The target is a PemK/MazF family toxin from Sphingomonas, part of a type II toxin-antitoxin system. The binder, an antibody Fv, meets it across a patch of strands and loops that mixes nonpolar and charged side chains.

Target sequence: MLRRGDIIIASEKGPYAGKPRPWLVLQNSAFLDRPSSITVCMITSDALPSAFRIAVMPDDRNNLRDASIVLLDKILTIRDVAVDTVIGSLDDGTMTRVDDAARLWLNL

Starting Fv: VH: EVKLEESGGGLVQPGGSMKLSCVASGFTLKDLAANWVRQSPEKGLDWVAEIFSPAFGYVTHYAESVKGRFTISRDDSKNSVYLQMNNLRPEDTGIYYCTPRFNGIYYWGQGTLVTVSA VL: DVVMTQTPLSLPVSLGDQASISCRSSQSLDHPYEPPKLHWFLQKPGQSPKLLIYKLSNLASGVPERFSGSGSGTDFTLKISRVEAEDLGVYFCSQSTFSSRTFGGGTKLEIK

Structure prediction before any mutation:
Amino acid sequence: MLRRGDIIIASEKGPYAGKPRPWLVLQNSAFLDRPSSITVCMITSDALPSAFRIAVMPDDRNNLRDASIVLLDKILTIRDVAVDTVIGSLDDGTMTRVDDAARLWLNL
Amino acid sequence: EVKLEESGGGLVQPGGSMKLSCVASGFTLKDLAANWVRQSPEKGLDWVAEIFSPAFGYVTHYAESVKGRFTISRDDSKNSVYLQMNNLRPEDTGIYYCTPRFNGIYYWGQGTLVTVSA
Amino acid sequence: DVVMTQTPLSLPVSLGDQASISCRSSQSLDHPYEPPKLHWFLQKPGQSPKLLIYKLSNLASGVPERFSGSGSGTDFTLKISRVEAEDLGVYFCSQSTFSSRTFGGGTKLEIK
């Protein structure tokens, strides 16, 4: 069962059709019991950090391969069937920074 | 115009110390990982050290051949990267390049020559 | 450390020829969800290395499309479809897939 803060491997259709990639689950865990769709944001090593892009180093909990950036300006919804696996999760401190970045980006 | 300017090289005896500097202009180092790479005729290109940006907690990595002897550091207010080299050996001889990187892209300065010889 | 082996050491060509340079790694650079972090640099005489291709096949800014990179696992190739005089120099491959970065020994592209 997915939870907010999980890092999933999933494919996104469209111009990036290719190998599955990591995404951060942003959806409230209360709405992740048998979801038809999952709200996520992009994780990449190809960006610079900012107030809405959070830097994350690999560790045993998140299982990221490289120094990565969580992009709160790249939020999207994927179908539940696109999820391949869960590789780990972000810690609570990092999720607090993610929450702040999401509020900033969305003006909440 | 983008420039990387390394300095601080020269002749030093084995066992000596030296500090290299790298100043970037035309772009900001603050968000980039910074690296030192050296080149010699005998060993070719040889990675030395890396320091991550403040956003990644200034995490450092070192080549095994220099671990414990060299220290990489940065001062982002001066747009600069440094390499403190202690207990130098003849095999540390080479041209030292400052190579900041972003997204797999490596920028290279002109290098500064370090010669370790009696 | 991951050893990078380039072949040939010297590649004599005529202008207009296709050139192909090989780079092999001692360990697979494959990744489940990212391209191999395999890069190519060109060093012209008296100059520092300059980035040519990053992450397997992406051309650096200002690099002509006659250059291409490909490969997987432990075997990687740089191709030049039509060699021009400005392409001459020493080509290096590099990997940054692991925390220890390593470089190939170089391939000199030179006129026959």
């Amino acid at each position: 069962m997915l939870r907010r803060g999980d890092i999933i491997i999933a494919s996104e259709k469209g111009p990036y059709a290719g190998k599955p990639r990591p995404w951060l689950v942003l959806q409230n865990s209360a709405f992740l019991d048998r979801p038809s769709s999952i709200t996520v944001c992009m994780i990449t090593s190809d960006a610079l950090p900012s107030a809405f892009r959070i830097a994350v180093m690999p560790d045993d909990r998140n299982n990221l391969r490289d120094a990565s950036i969580v992009l709160l300006d790249k939020i999207l919804t994927i179908r539940d069937v696109a999820v391949d696996t869960v590789i780990g999760s972000l810690d609570d401190g990092t999720m607090t920074r993610v929450d702040d970045a999401a509020r900033l980006w969305l003006n909440l | 115009e983008v420039k990387l300017e390394e300095s601080g090289g020269g002749l030093v005896q084995p066992g000596g110390s030296m500090k290299l500097s790298c100043v970037a202009s035309g772009f900001t180092l603050k968000d980039l990982a910074a690296n030192w790479v050296r080149q010699s005729p005998e060993k070719g290109l040889d990675w030395v050290a890396e320091i991550f940006s403040p956003a990644f907690g200034y995490v450092t990595h070192y080549a095994e051949s220099v671990k414990g002897r060299f220290t990489i550091s940065r001062d982002d207010s001066k747009n600069s990267v440094y390499l403190q080299m202690n207990n130098l050996r003849p095999e540390d001889t080479g041209i030292y390049y400052c190579t900041p990187r972003f997204n797999g892209i490596y920028y290279w300065g002109q290098g500064t020559l370090v010669t370790v010889s009696a | 450390d991951v050893v990078m082996t380039q072949t040939p050491l010297s590649l004599p060509v005529s202008l207009g020829d296709q050139a192909s340079i090989s780079c092999r790694s001692s360990q697979s650079l494959d990744h489940p969800y990212e391209p191999p972090k395999l890069h190519w640099f060109l060093q012209k005489p008296g100059q520092s290395p300059k980035l040519l291709i990053y992450k397997l096949s992406n051309l650096a800014s200002g690099v002509p499309e006659r250059f291409s990179g490909s490969g997987s696992g432990t075997d990687f190739t740089l191709k030049i479809s039509r060699v021009e005089a400005e392409d001459l120099g020493v080509y290096f491959c590099s990997q940054s897939t692991f925390s220890s970065r390593t470089f190939g020994g170089g391939t000199k592209l030179e006129i026959k």

H: and L: mark the antibody's heavy and light chains, each numbered sequentially, and residues without a prefix belong to the target. Every structure and binding change here comes from computation, not from experiment.

At the outset, the heavy chain covers the target from D46 to P49, along with the strands around V56 and I69. CDR-L1 reaches I9, R21, P22 and the charged pair R65 and D66. The starting design is the first running best.

## Mutant 1: H:V59E + L:D30P

H:V59 in CDR-H2 rests against M57, while L:D30 in CDR-L1 only grazes R65. Together, the substitutions are predicted to destabilize the complex.

The new residues keep those same contacts. Elsewhere, H:N103 gains a hydrogen bond to D46 and L:F98 meets P58, so the contacts do not readily explain the decline. A charge beside nonpolar M57 could be costly, as could a proline constraining the light-chain loop.

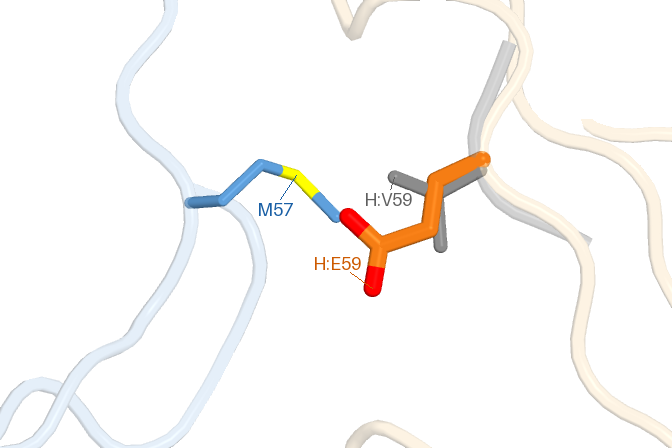
H:V59E beside M57, with the old side chain in gray, the new one in orange and target residues in blue. The close-ups each come from a single predicted structure, whose polar contacts are dashed; the text counts only contacts that most of the models share.

## Mutant 2: H:F56L + L:L29V

H:F56 in CDR-H2 nestles among A55, V56, M57, A67, S68 and I69. L:L29 in CDR-L1 just brushes R65. This pair is expected to reduce affinity sharply.

No reliable bound structure emerges. Leucine is hydrophobic but lacks the broad, flat face of a phenyl ring, and may cover the patch poorly. The valine could also disturb CDR-L1.

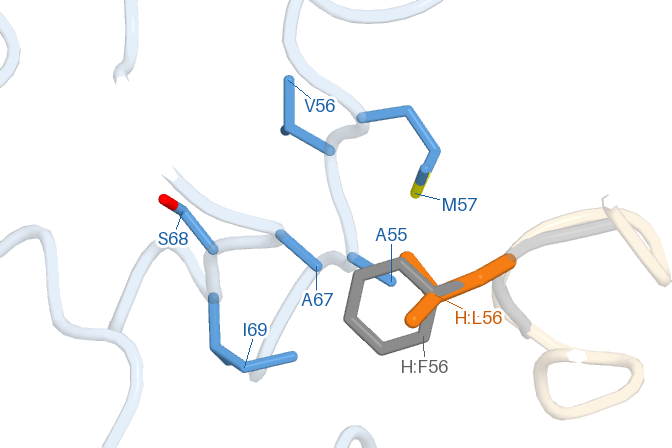
H:F56L with A55, V56, M57, A67, S68 and I69.

## Mutant 3: H:N103L + L:P32F

In CDR-H3, H:N103 lies against D46, and in CDR-L1, L:P32 makes glancing contact with P20. The mutant is expected to leave affinity about the same, so the running best stands.

The leucine still touches D46, the phenylalanine reaches I9 and I87, and L:Y33 gains a hydrogen bond to the backbone of R65. Perhaps the cost of placing a greasy group beside an aspartate cancels the added packing.

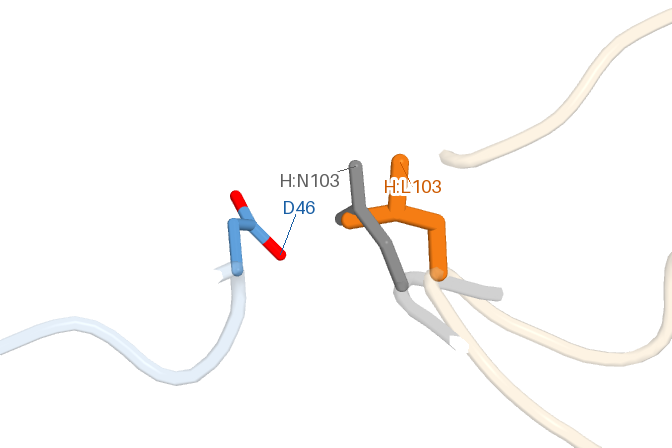
H:N103L next to D46.

## Mutant 4: H:D31N + H:F52L

H:D31 in CDR-H1 touches L48, and H:F52 in CDR-H2 leans on M57 and A67. Replacing both is expected to hurt badly.

The Fv cannot be placed on the target with confidence. H:F52 shares its partners with H:F56, so shrinking it may open a gap in their joint packing, although the lost charge at H:31 could matter too.

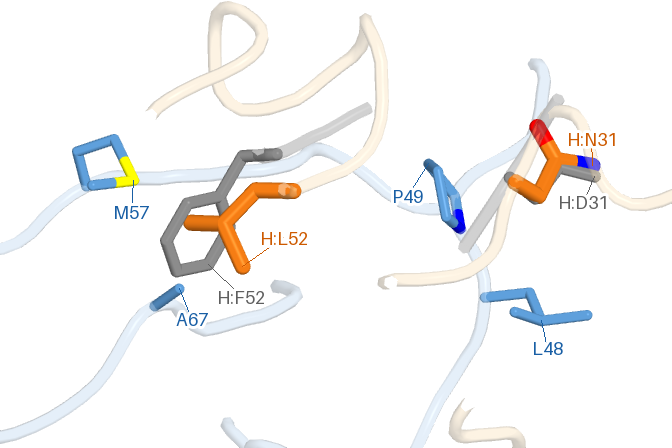
H:F52L and H:D31N with L48, P49, M57 and A67.

## Mutant 5: H:F56I + H:V59I

Both original CDR-H2 residues contact M57, with H:F56 also spanning the neighboring strands. The two isoleucines are predicted to destabilize the complex severely.

The binding geometry becomes uncertain. Isoleucine branches close to the backbone and probably cannot reproduce the ring's reach, again suggesting that hydrophobicity alone is not enough at H:56. The effect of H:V59I cannot be separated out.

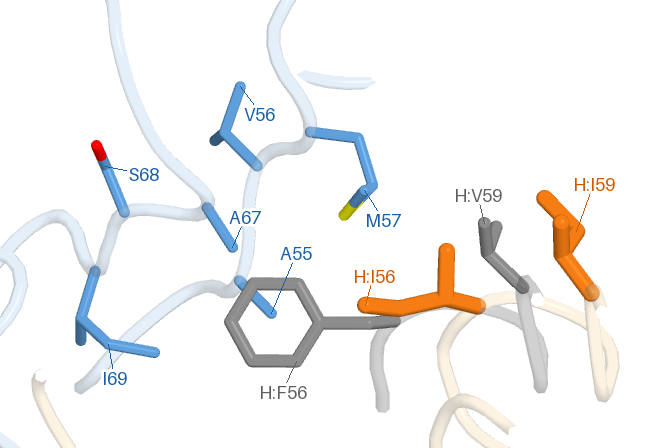
H:F56I and H:V59I laid onto the earlier design's pose, with A55 to M57 and A67 to I69.

## Mutant 6: H:A55I + L:Y33Q

The small H:A55 in CDR-H2 sits against P49, while L:Y33 in CDR-L1 lies across I9, R21 and P22. The model expects a steep drop in affinity.

It offers no dependable arrangement of the complex. Glutamine gives up an aromatic surface well suited to isoleucine and proline, and the bulkier residue at H:55 may crowd P49.

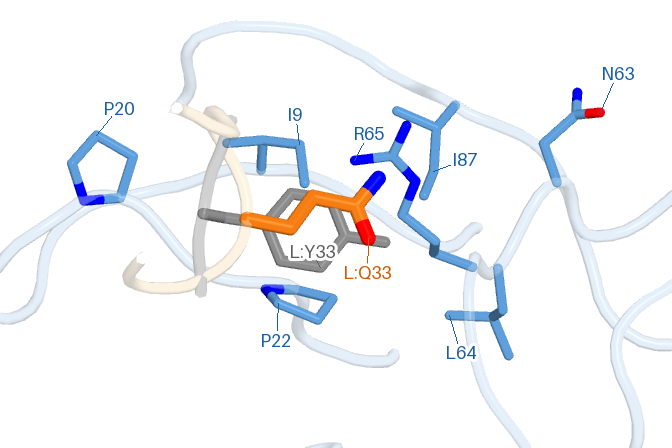
L:Y33Q near I9, P20, P22, L64, R65 and I87.

## Mutant 7: H:V59I + L:Y33G

Here the substitutions fall on the valine touching M57 and the tyrosine covering I9, R21 and P22. They are expected to hurt a great deal.

The bound position is unresolved. Glycine removes the whole side chain and makes the loop more flexible, which seems a likelier cause than the extra carbon at H:59.

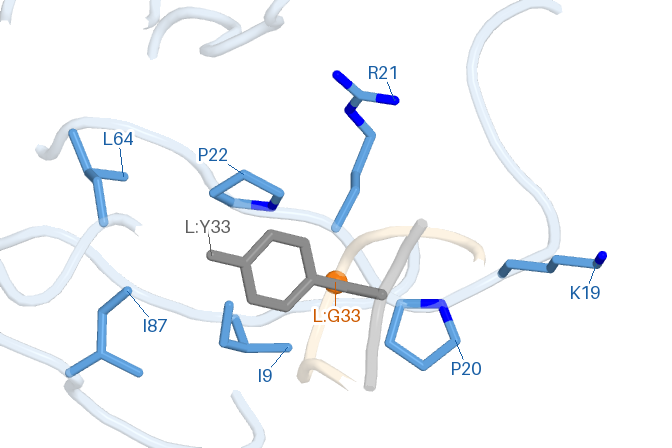
L:Y33G with I9, K19 to P22, L64 and I87.

## Mutant 8: L:E34T + L:T97W

L:E34 in CDR-L1 sits close to the similarly charged D66. L:T97 in CDR-L3 skims R65 and D66. The combination is predicted to destabilize the complex strongly.

With no trustworthy structure, the reason is speculative. Removing the glutamate should ease repulsion, but tryptophan may be too large for the space, or the glutamate may have a role its starting contacts do not show.

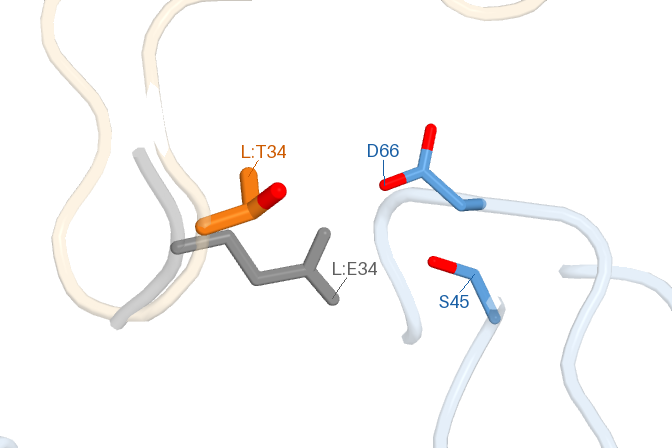
L:E34T near S45 and D66.

## Mutant 9: H:D31L + H:F56P

H:D31 borders L48, and H:F56 fills the patch between M57 and I69. Predicted affinity falls a long way.

The model settles on no convincing complex. Leucine might seem a natural partner for L48, but any benefit is hidden in this pairing. Proline both removes the aromatic ring and restricts the backbone, plausibly reshaping CDR-H2.

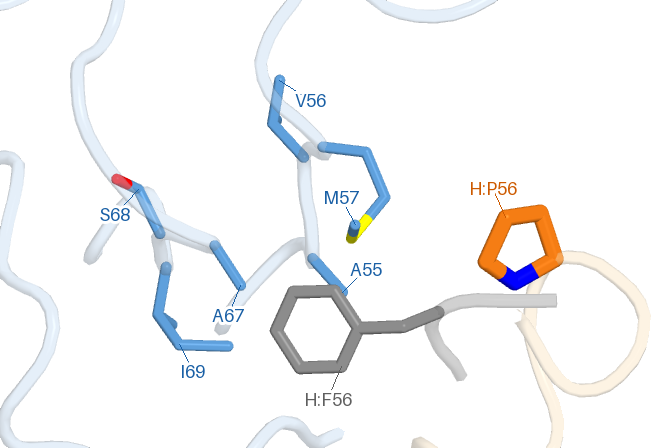
H:F56P laid onto the earlier design's pose, with A55 to M57 and A67 to I69.

## Mutant 10: L:D30E + L:Y33F

L:D30 has only slight contact with R65, whereas L:Y33 packs against I9, R21 and P22. These chemically conservative substitutions are expected to reduce affinity greatly.

The predicted placement is unreliable. Phenylalanine retains the ring, so the tyrosine hydroxyl may matter, though it has no identified hydrogen bond to the target in the running best. The longer acid at L:30 could also be responsible.

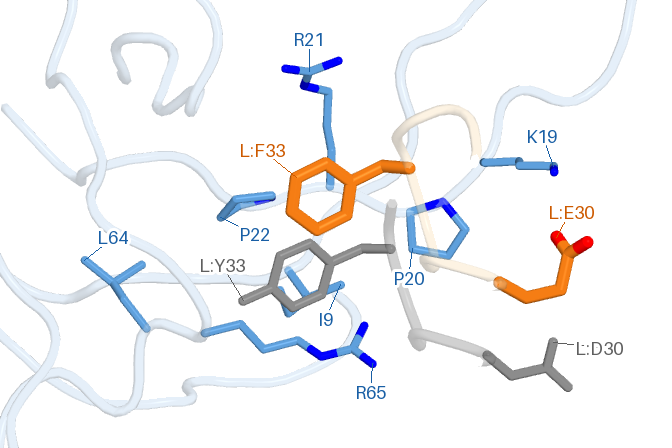
L:Y33F and L:D30E with I9, K19 to P22, L64 and R65.

## Mutant 11: L:H31R + L:Y33F

L:H31 in CDR-L1 both touches and hydrogen-bonds to R65, near where L:Y33 covers I9, R21 and P22. This mutant is expected to hurt substantially.

A well-defined complex is again missing. Arginine would bring a positive charge toward R65 and could lose the hydrogen bond. Both mutants containing L:Y33F fare poorly, which casts suspicion on it without isolating it.

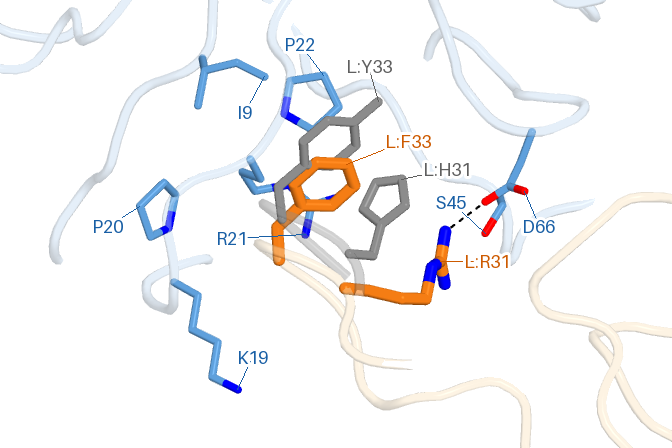
L:Y33F and L:H31R with I9, K19 to P22, S45 and D66.

## Mutant 12: H:F56R + L:Y33K

Long, positive side chains replace the ring beside M57 and I69 and the ring beside I9 and P22. A large destabilization of the complex is predicted.

No binding mode is well supported. Both patches are mostly nonpolar, so burying charges there is probably costly, and the lysine may also be repelled by R21.

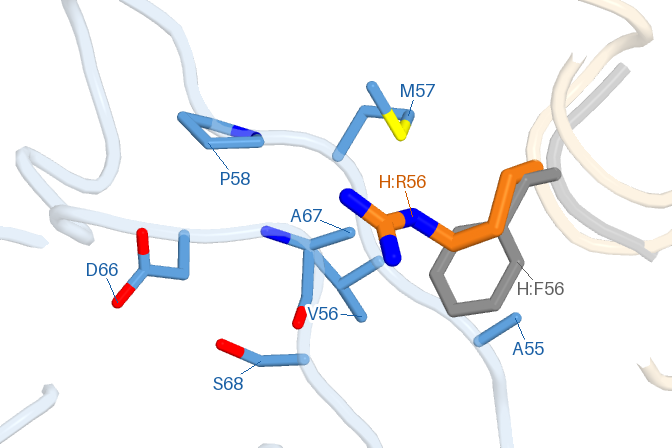
H:F56R laid onto the earlier design's pose, with A55 to P58 and D66 to S68.

## Mutant 13: H:F56R + L:L29M

The arginine again replaces the ring spanning A55 to M57 and A67 to I69, now with a substitution at L:L29, which scarcely reaches R65. Affinity is expected to be far lower.

The interface cannot be modelled confidently even with L:Y33 intact. That points toward the arginine as a liability, although the methionine is untested on its own.

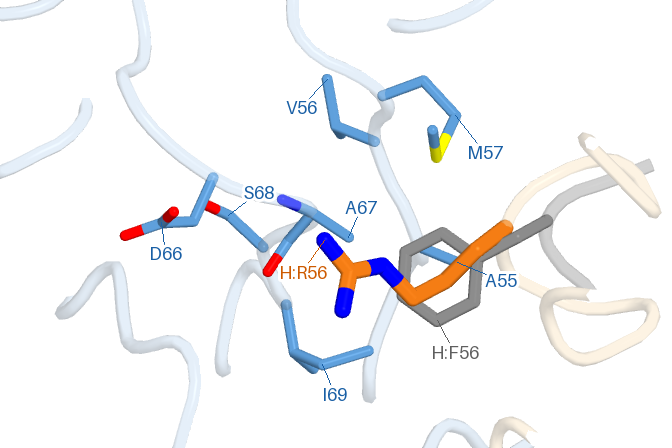
H:F56R laid onto the earlier design's pose, with A55 to M57 and D66 to I69.

## Mutant 14: H:F56W + H:F102V

H:F56 occupies its patch beside M57, and H:F102 in CDR-H3 presses on A47 and L48. Enlarging one and shrinking the other is predicted to destabilize the complex heavily.

The fit to the target is left in doubt. Tryptophan may be too bulky, or valine too short to reach A47 and L48. This pairing cannot show whether another aromatic residue would suit H:56.

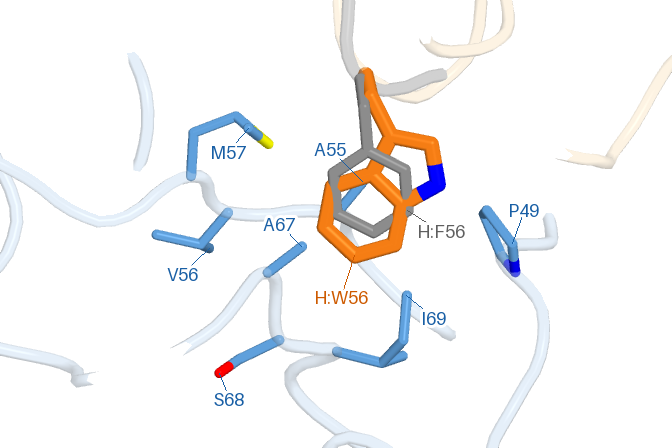
H:F56W with P49, A55 to M57 and A67 to I69.

## Mutant 15: H:N103D + L:K37D

H:N103 contacts D46, and L:K37 in CDR-L1 forms a salt bridge with D66. The two aspartates are expected to enhance affinity, and this mutant becomes the running best.

H:D103 touches and hydrogen-bonds to S45, while L:D37 packs against R65 and forms a salt bridge with it. Nearby charges find new partners too: H:R101 pairs with D66, and L:E34 leaves D66 to pair with R65.

There are costs. H:D103 lies near the negative D46 and D66, L:K55 loses its bridge to D46, and L:Y33 slips off R21. The likely gain is a better overall match to R65 and D66, which cannot be credited to either substitution alone.

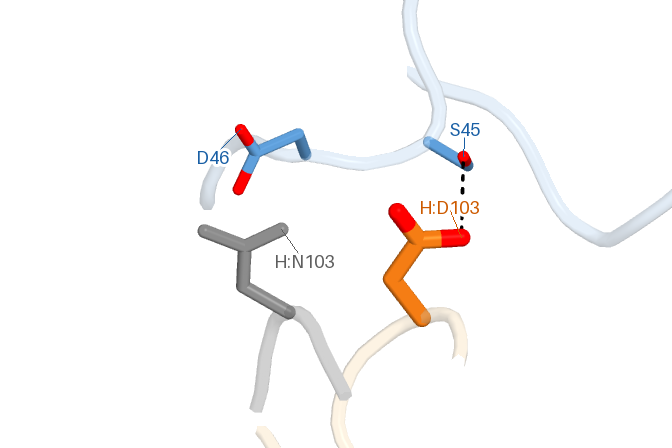
H:N103D beside S45 and D46.

## Mutant 16: H:K30E + L:P32S

In the new running best, neither H:K30 in CDR-H1 nor L:P32 in CDR-L1 has a steady target contact. Substituting them is predicted to stabilize the complex, so both join the two aspartates in the running best.

H:E30 still has no consistent partner, and L:S32 only brushes I9 and P20. L:Y33 gains a hydrogen bond to the R65 backbone, while L:E34 loses its salt bridge with R65. Serine may let the loop settle more favorably. However, the same hydrogen bond appears in mutant 3 without a net gain, and the charge reversal at H:30 may contribute.

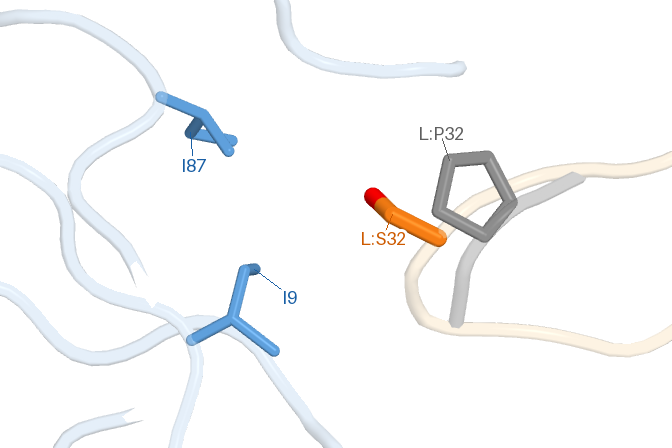
L:P32S with I9 and I87.

## Mutant 17: H:R101D + L:H31Y

H:R101 in CDR-H3 now bridges to D66, and L:H31 rests on R65. Changing both is expected to hurt considerably.

No credible pose results. The aspartate would turn attraction to D66 into repulsion, in a loop that already carries H:D103. Tyrosine may also crowd R65.

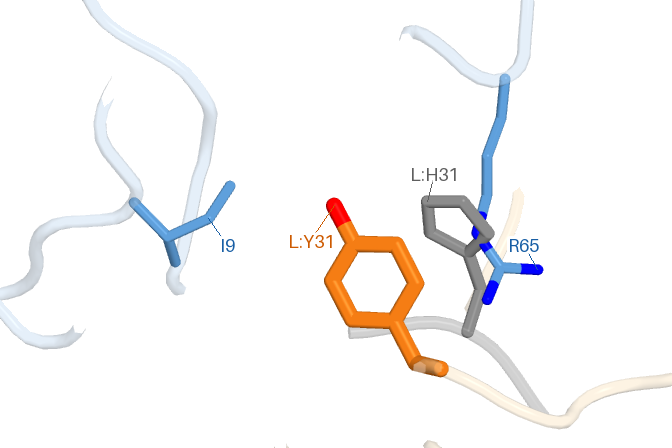
L:H31Y near I9 and R65.

## Mutant 18: L:S32G + L:F98M

L:S32 lightly touches I9 and P20, while L:F98 in CDR-L3 lies against P58 and D66. The pair is expected to reduce affinity by a wide margin.

Glycine makes no steady contact, and L:Y33 loses its hydrogen bond to the R65 backbone. Methionine keeps P58 and D66 and adds M57. A looser CDR-L1 or the loss of a rigid ring against P58 could be to blame, though these modest contact changes do not fully explain so large a drop.

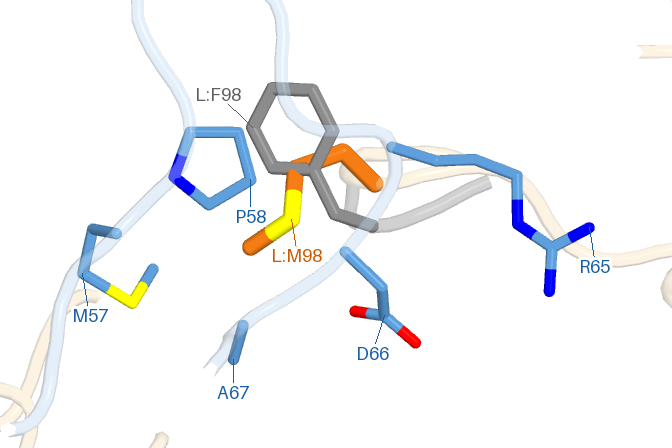
L:F98M with M57, P58, R65, D66 and A67.

## What this target wants from a binder

The overall best is mutant 16, carrying H:K30E + H:N103D + L:P32S + L:K37D. It is predicted to bind far better than the starting design, with moderate confidence in the modelled interface.

Final Fv: VH: EVKLEESGGGLVQPGGSMKLSCVASGFTLEDLAANWVRQSPEKGLDWVAEIFSPAFGYVTHYAESVKGRFTISRDDSKNSVYLQMNNLRPEDTGIYYCTPRFDGIYYWGQGTLVTVSA VL: DVVMTQTPLSLPVSLGDQASISCRSSQSLDHSYEPPDLHWFLQKPGQSPKLLIYKLSNLASGVPERFSGSGSGTDFTLKISRVEAEDLGVYFCSQSTFSSRTFGGGTKLEIK

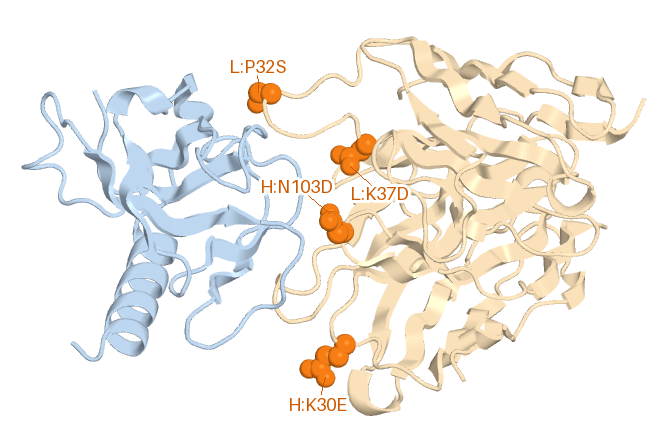
The whole final complex, with the target in pale blue, the binder in pale orange and side chains that differ from the start as orange spheres.

The predictions favor keeping aromatic rings on the target's nonpolar patches: H:F56 among M57, A67 and I69, H:F52 beside it, H:F102 on A47 and L48, L:F98 on P58, and L:Y33 across I9, R21 and P22. Small nonpolar residues at H:55 and H:59 border these contacts. Since every substitution comes in a pair, each individual preference is an inference, best supported at H:56 and L:33.

Around the polar loops, the predictions favor complementary partners: an acid at L:37 and histidine at L:31 for R65, arginine at H:101 for D66, and aspartate at H:103 to hydrogen-bond with S45. Serine at L:32 and glutamate at H:30 are favored together, perhaps through indirect effects.

They disfavor replacing the rings with aliphatic or charged side chains, putting glycine at L:32 or L:33, and reversing the charge at H:101. Even phenylalanine in place of L:Y33 appears risky.